# Design review of a minibinder against a TIGR02444 family protein

The target was a TIGR02444 family protein from Gammaproteobacteria, or possibly one domain of it.

Target sequence: MSIRPSILPSSLWGEPLWDYSVRVYGHKEVENIVLGLQDEYHANVDIILWCCWMDAEDICLSKEALDDVLITIDTVSQATLLKLREVRRYLKEAGSFTQVQAKVISKQLVNAELMVEKVLIHRLQDLTRRFAEVMEDREDPLSLTYYLDFLMIPDARQIAHLIRVASRGAQRTPIT

Starting binder, 63 residues in three helices: GFTFDDALDWIVDVVEEAEDDDDGAGYDPWQIFLIAIREARASSSPREREIGDVALERLDRFV

Predicted structure:
């Protein structure tokens, strides 16, 4: 009569994904790399931060679970976030509304987009708890490397390690 | 602002100001929000630090 997996507690991770995302994206170097990936390869920022978080917490998912989560989150993002952003751009660029009307409507859309982002972050965390495995000893590519390879980004392993270093706030130690 | 509604107005103003910038980067309100929070919480102004904390708490209360 098991109430929950033996691996879990509240301690599967030390820091919730939301708090991690707020803290890590606060590093300018992380922001710069992630923005470049979004602009050039259409990478999903939530997925990047989620993968980086799992790698920092030593959480592993099977490749099948990773693929399922990636498809689910991308589908929801396209159906909600991207459409809300398109509506806001229409309000800004079209002459169908006064500036005051467009601003009032845009305020509600920005709020909705941020709330959807919060929901997606919590869902990623819930799915991680559901599918987490302890796989410690093998050729274990970072989950972030897997995602960047999925997007066919060249040098995925190197970029994933750069983001990991930047996300820890580690100073480069001079080698002299 | 002092209220959660004031924090939303601040967030919207920050997002709209960033999107009017001619730098040309595609701006996601989530990314703009994270950057704005970082800058507000690092400010030498106690007022700006409070605005950042309230704005972050506003979104933490959702869901």
């Amino acid at each position: 009569m098991s109430i929950r997996p033996s691996i879990l507690p509240s301690s599967l991770w030390g820091e919730p994904l939301w708090d991690y995302s707020v803290r890590v994206y606060g590093h300018k170097e992380v922001e710069n790399i992630v923005l470049g990936l979004q602009d050039e390869y259409h990478a999903n920022v939530d997925i990047i931060l989620w993968c980086c978080w799992m790698d920092a917490e030593d959480i592993c998912l099977s490749k099948e679970a990773l693929d399922d989560v990636l498809i689910t989150i991308d589908t929801v993002s396209q159906a909600t976030l991207l459409k809300l952003r398109e509506v806001r751009r229409y309000l800004k660029e079209a002459g169908s509304f006064t500036q005051v009307q467009a601003k009032v409507i845009s305020k509600q859309l920005v709020n909705a987009e941020l709330m959807v982002e919060k929901v997606l972050i919590h869902r990623l965390q819930d799915l991680t708890r559901r599918f987490a495995e302890v796989m410690e000893d093998r050729e274990d590519p970072l989950s972030l490397t897997y995602y960047l390879d999925f997007l066919m980004i060249p040098d995925a392993r190197q970029i994933a390690h750069l983001i990991r270093v930047a996300s820890r706030g580690a100073q480069r130690t001079p080698i002299t | 602002g002092f209220t959660f509604d004031d924090a939303l107005d601040w967030i919207v103003d920050v997002v709209e100001e960033a999107e009017d910038d001619d730098d040309g980067a595609g701006y996601d309100p989530w990314q703009i929000f994270l950057i704005a929070i970082r800058e507000a919480r690092a400010s030498s102004s106690p007022r700006e630090r409070e605005i950042g904390d309230v704005a972050l708490e506003r979104l933490d209360r959702f869901v």

The site was almost entirely helical. It combined nonpolar target side chains, including W18, V22, Y25, L114 and M115, with the basic R85, R88, K92, K103 and K107 and the acidic E31, D39, E113 and E117.

All structures and effects described here were computed, not measured in experiments. Each variant was built on and compared with the best design so far, called the reference. Substitutions always refer to the binder.

## G26→F and P29→D

Binder G26, in a loop, grazed target Q38, D39 and R85, while P29 in helix 2 rested against target E113. Bearing G26→F and P29→D, the binder was predicted to bind less strongly. It could not be placed reliably on the target. An aspartate near target E113 may have been repelled, or the loop may have needed glycine's flexibility; the two effects were not separated.

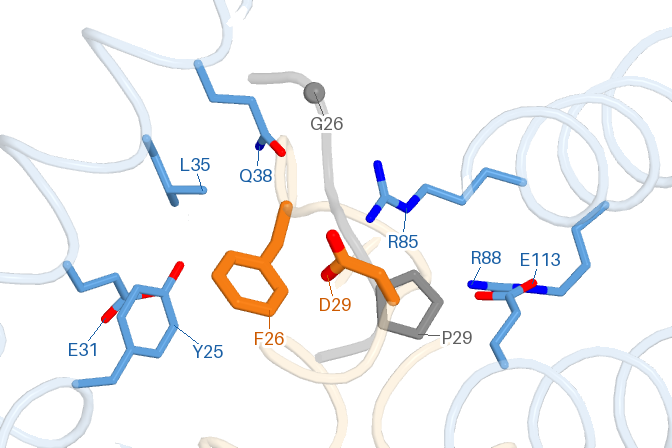
G26→F and P29→D near target Q38, R85 and E113, with old side chains gray, new ones orange and target residues blue. Each close-up shows one of several predicted models, with close polar atoms joined by dashes; the text counts only contacts that most of the models share.

## P29→E and I35→K

Binder P29 and I35, both in helix 2, lay against target E113 and E31, respectively. For P29→E with I35→K, predicted binding was far lower. The bound arrangement was again uncertain. Both variants with an acid at position 29 fell behind, suggesting charge repulsion or a need for proline's rigidity, although each carried a second substitution.

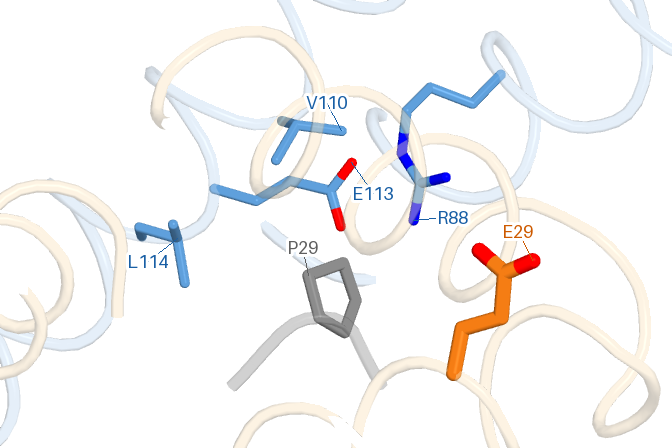
P29→E, overlaid on the earlier design's pose, near target E113 and L114.

## F62→W

Binder F62, in the C-terminal tail, contacted target M115, K118 and V119. After F62→W, the binder was expected to bind about as before. Tryptophan kept target M115 and V119 but lost K118, while binder I11 reached target L114. The larger ring apparently offered no net advantage and was not kept.

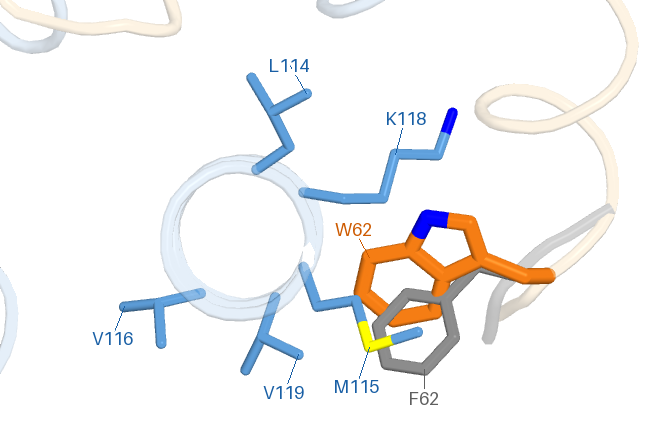
F62→W beside target M115, K118 and V119.

## D13→Q

Binder D13 in helix 1 formed a salt bridge with target K103. The predicted affinity of the D13→Q variant, set against the reference, came out about even. Glutamine found no lasting partner, while binder I11 and P29 met target L114. The salt bridge seemed dispensable, as charge pairs exposed to water often are.

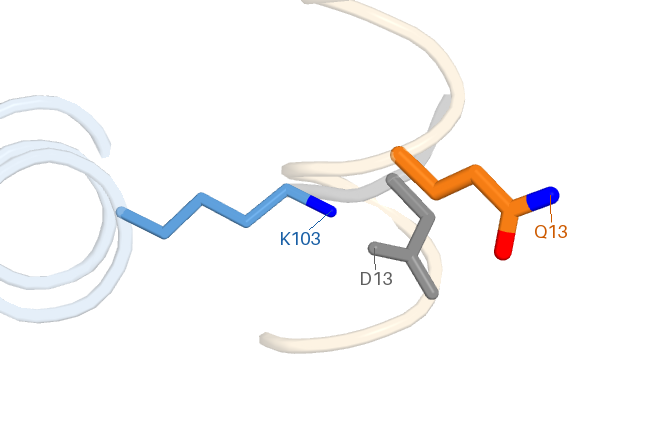
D13→Q beside target K103.

## R38→Q

Binder R38 in helix 2 hydrogen-bonded to the backbone of target G26 and paired with target E31, but sat near the positive target K28. Bearing R38→Q, the binder bound with essentially unchanged strength in the prediction. Glutamine still touched target G26 and hydrogen-bonded to the backbone of target V22. Relief from repulsion may have offset the lost salt bridge.

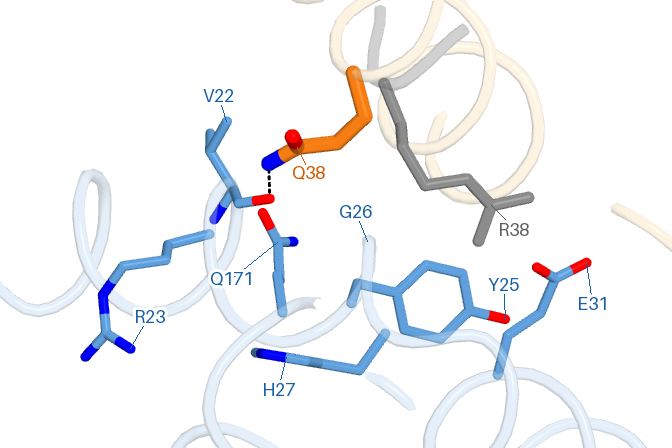
R38→Q near target V22, G26 and E31.

## R38→L

Leucine next replaced the same arginine, with its contacts to target G26 and E31. For R38→L, computed binding held steady. Leucine lay against target Y25 and G26. Since charged, polar and nonpolar residues fared alike, this position appeared permissive, and the starting design remained the reference.

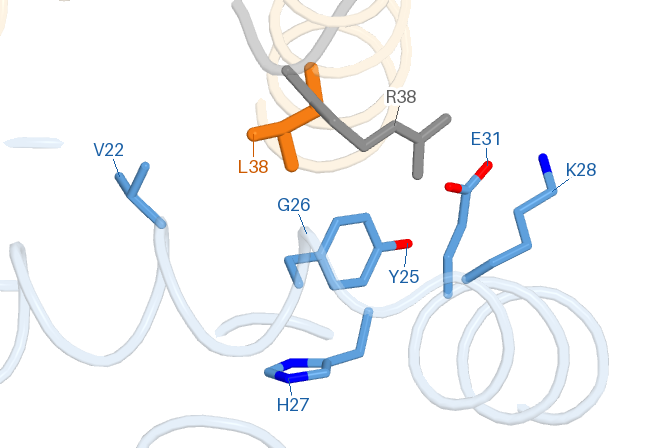
R38→L near target Y25, G26 and E31.

## F62→L

Binder F62, whose ring met target M115, K118 and V119, was changed to a smaller nonpolar residue. After F62→L, the binder was predicted to bind tighter, and this variant became the reference. Leucine settled against target L114 and M115, with a backbone hydrogen bond to K118. Elsewhere, binder Y27 gained a hydrogen bond to target D39, and binder D60 lost its salt bridge to target K118. Leucine probably fitted beside target L114 better than either aromatic ring.

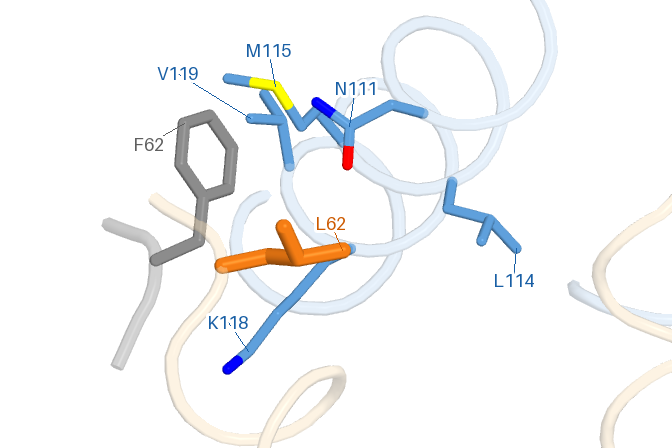
F62→L beside target L114, M115 and K118.

## F33→S

Binder F33 in helix 2 had no consistent contact with the target. The modelled affinity of the F33→S variant came out far ahead of the reference, and the substitution was carried forward. Serine only brushed target L114, which binder P29 now also contacted. These small changes did not explain so large a gain, though removing the ring may have let helix 2 seat better.

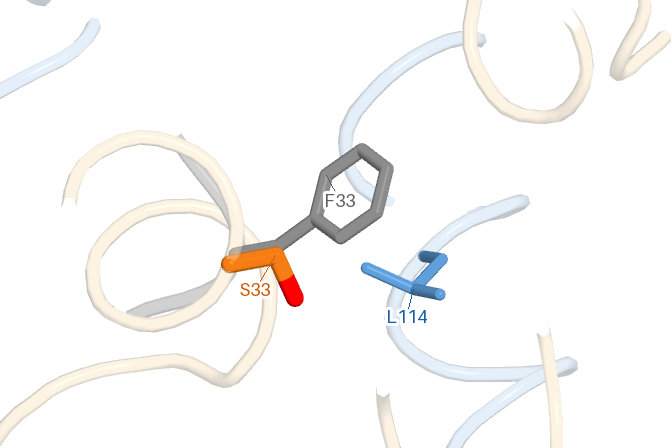
F33→S beside target L114.

## I35→R

Binder I35 leaned on target E31 from helix 2. Bearing I35→R, the binder was predicted to bind about as strongly, and isoleucine was retained. Arginine kept the contact and added a salt bridge to target E31. The cost of desolvating and ordering a long, charged side chain may have cancelled that benefit.

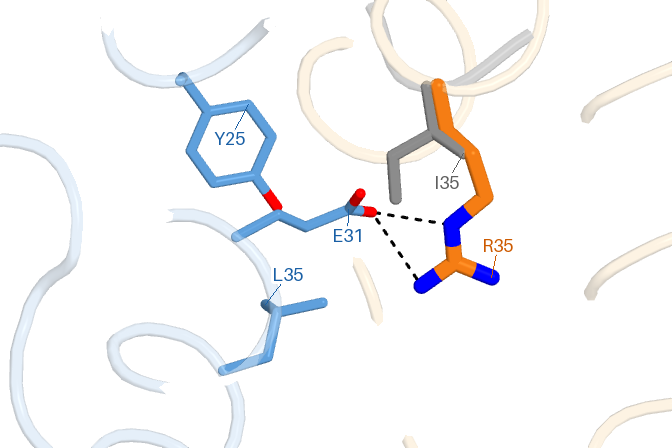
I35→R near target Y25, E31 and L35.

## Y27→K and L34→F

Binder Y27, in the loop before helix 2, lay along target L35, Q38 and D39 and hydrogen-bonded to D39. Binder L34 sat against target V22 and Y25. For Y27→K with L34→F, modelled binding was much lower. Lysine kept only target L35, and phenylalanine exchanged target Y25 for W18. Losing the tyrosine's contacts, crowding at position 34, or both could have been responsible.

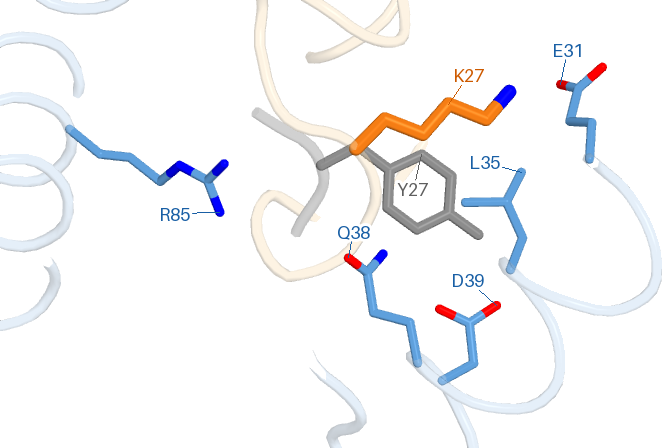
Y27→K near target L35, Q38 and D39.

## W30→Y

Binder W30 in helix 2 was nestled among target W18, S21, L49, E117 and I121. After W30→Y, the binder was expected to bind far more loosely. Tyrosine no longer reached target S21 or L49, and the neighboring binder loop lost its hydrogen bonds to target R85 and D39. A single ring was probably too small to fill this pocket.

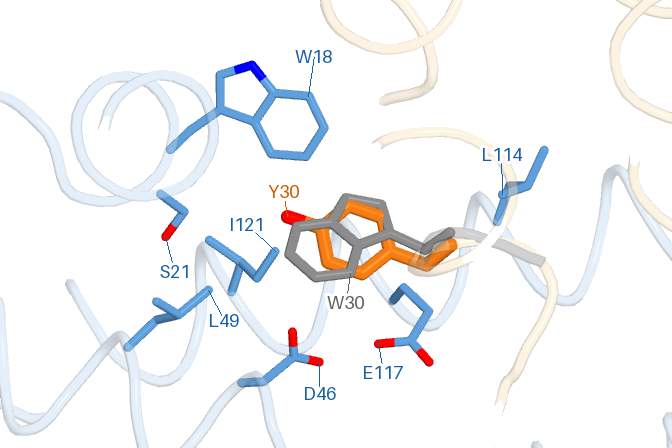
W30→Y among target W18, S21, L49, E117 and I121.

## L59→I

Binder L59 in helix 3 touched target L114 and made a backbone hydrogen bond to target K118. The computed affinity of the L59→I variant came out roughly level with the reference, so leucine stayed. Isoleucine contacted target W18 instead, apparently trading one nonpolar contact for another of similar value.

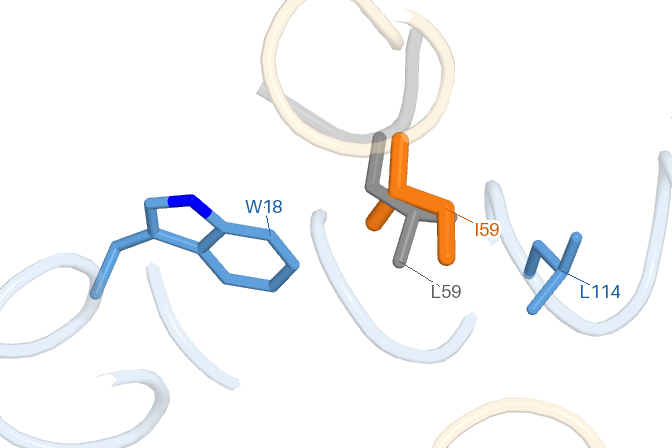
L59→I near target W18 and L114.

## L56→Y

Binder L56 in helix 3 made only glancing contact with target V22. Bearing L56→Y, the binder was predicted to bind less strongly. Tyrosine nevertheless engaged target V22 more fully, and binder E16 gained a hydrogen bond to target S106. The contacts did not account for the decline.

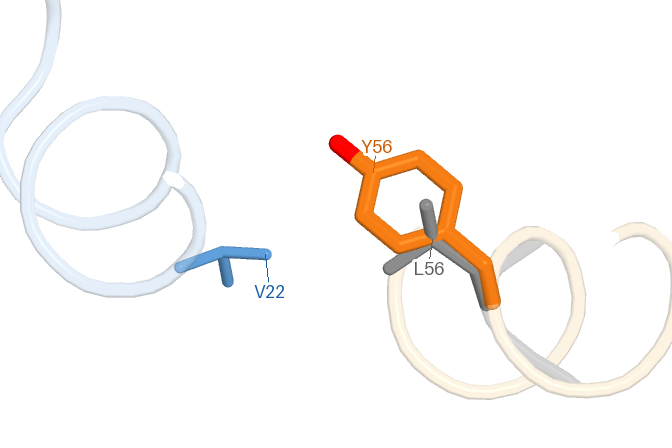
L56→Y beside target V22.

## L62→D

Binder L62 covered target L114 and M115 and had a backbone hydrogen bond to K118. For L62→D, predicted binding was lower. Aspartate gave up these interactions and merely skimmed target K118, forming no salt bridge. Together with the earlier substitutions here, this suggested a patch suited to a medium-sized nonpolar side chain.

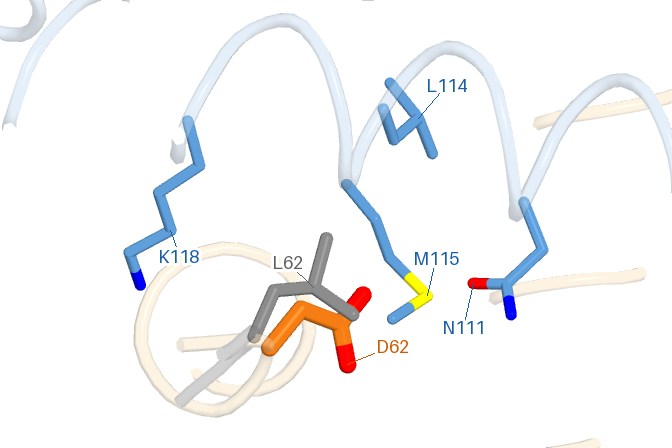
L62→D near target L114, M115 and K118.

## D5→A and W30→F

Binder D5 in helix 1 formed a salt bridge with target K107, and binder W30 filled the pocket extending to target S21 and L49. After D5→A and W30→F, the binder was modelled as binding much more loosely. Alanine made no stable contact, and phenylalanine missed target S21 and L49, just as tyrosine had. That parallel pointed to the smaller ring, although the lost salt bridge may have contributed.

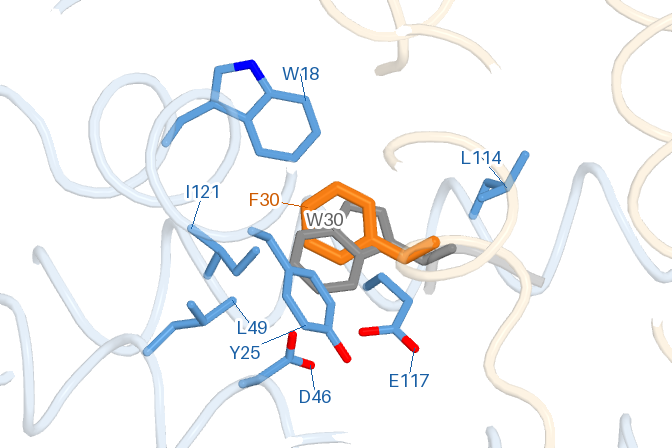
W30→F among target W18, L49, E117 and I121.

## D28→S and R58→F

Binder D28, just before helix 2, paired with target R85 but lay close to the like-charged target E117. Binder R58 in helix 3 hydrogen-bonded to target N111. The predicted affinity of the variant with D28→S and R58→F came out ahead of the reference, and both substitutions were kept. Serine hydrogen-bonded to target E117, phenylalanine lightly touched target N111 and L114, and binder W30 gained contact with target Y25. Replacing repulsion with a hydrogen bond was a plausible cause, but neither substitution was tested alone.

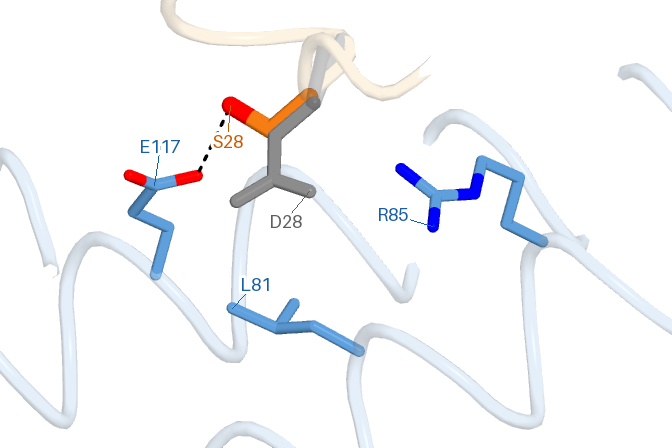
D28→S near target R85 and E117.

## D60→I

Binder D60 in helix 3 hydrogen-bonded to target W18 and, through its backbone, to target K118. Bearing D60→I, the binder was expected to bind less strongly. Isoleucine preserved only the backbone bond. The likely cost was the loss of an acceptor for the ring NH of target W18.

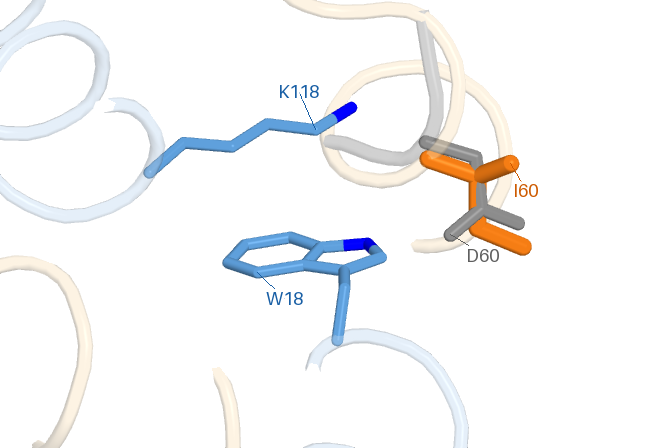
D60→I beside target W18 and K118.

## The final design and what the target wants

The best design carried D28→S, F33→S, R58→F and F62→L, and was predicted to bind far better than the starting binder, with a confidently modelled interface.

Final sequence: GFTFDDALDWIVDVVEEAEDDDDGAGYSPWQISLIAIREARASSSPREREIGDVALEFLDRLV

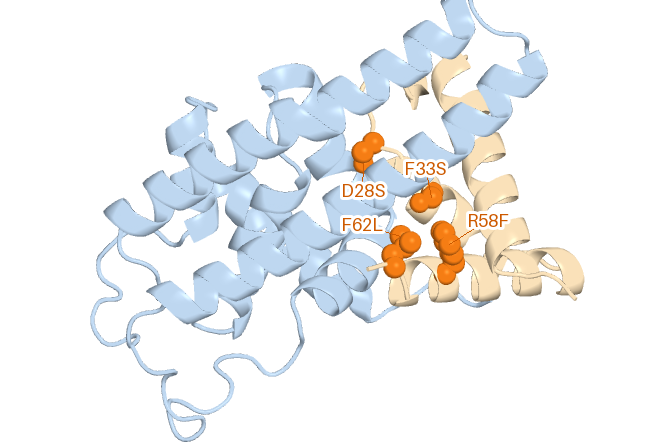
The final complex, with the target pale blue, the binder pale orange and side chains that differ from the start as orange spheres.

The predictions favored tryptophan at binder position 30, reaching target S21 and L49 in the pocket beside W18. Around it, they supported keeping binder G26, Y27, P29 and L34, though these were changed only in pairs. They preferred serine to phenylalanine at 33, a hydrogen-bond acceptor at 60 facing target W18, and leucine at 62 against target L114. Serine at 28 and phenylalanine at 58 were favored together.

Acidic residues along helix 1 matched the target's basic R88, K92, K103 and K107, but individual salt bridges at binder positions 13, 35 and 38 made little predicted difference. The predictions argued against smaller rings at 30, tyrosine at 56, isoleucine at 60, aspartate at 62 and, less certainly, negative charge at 28 or 29 near target E117 and E113.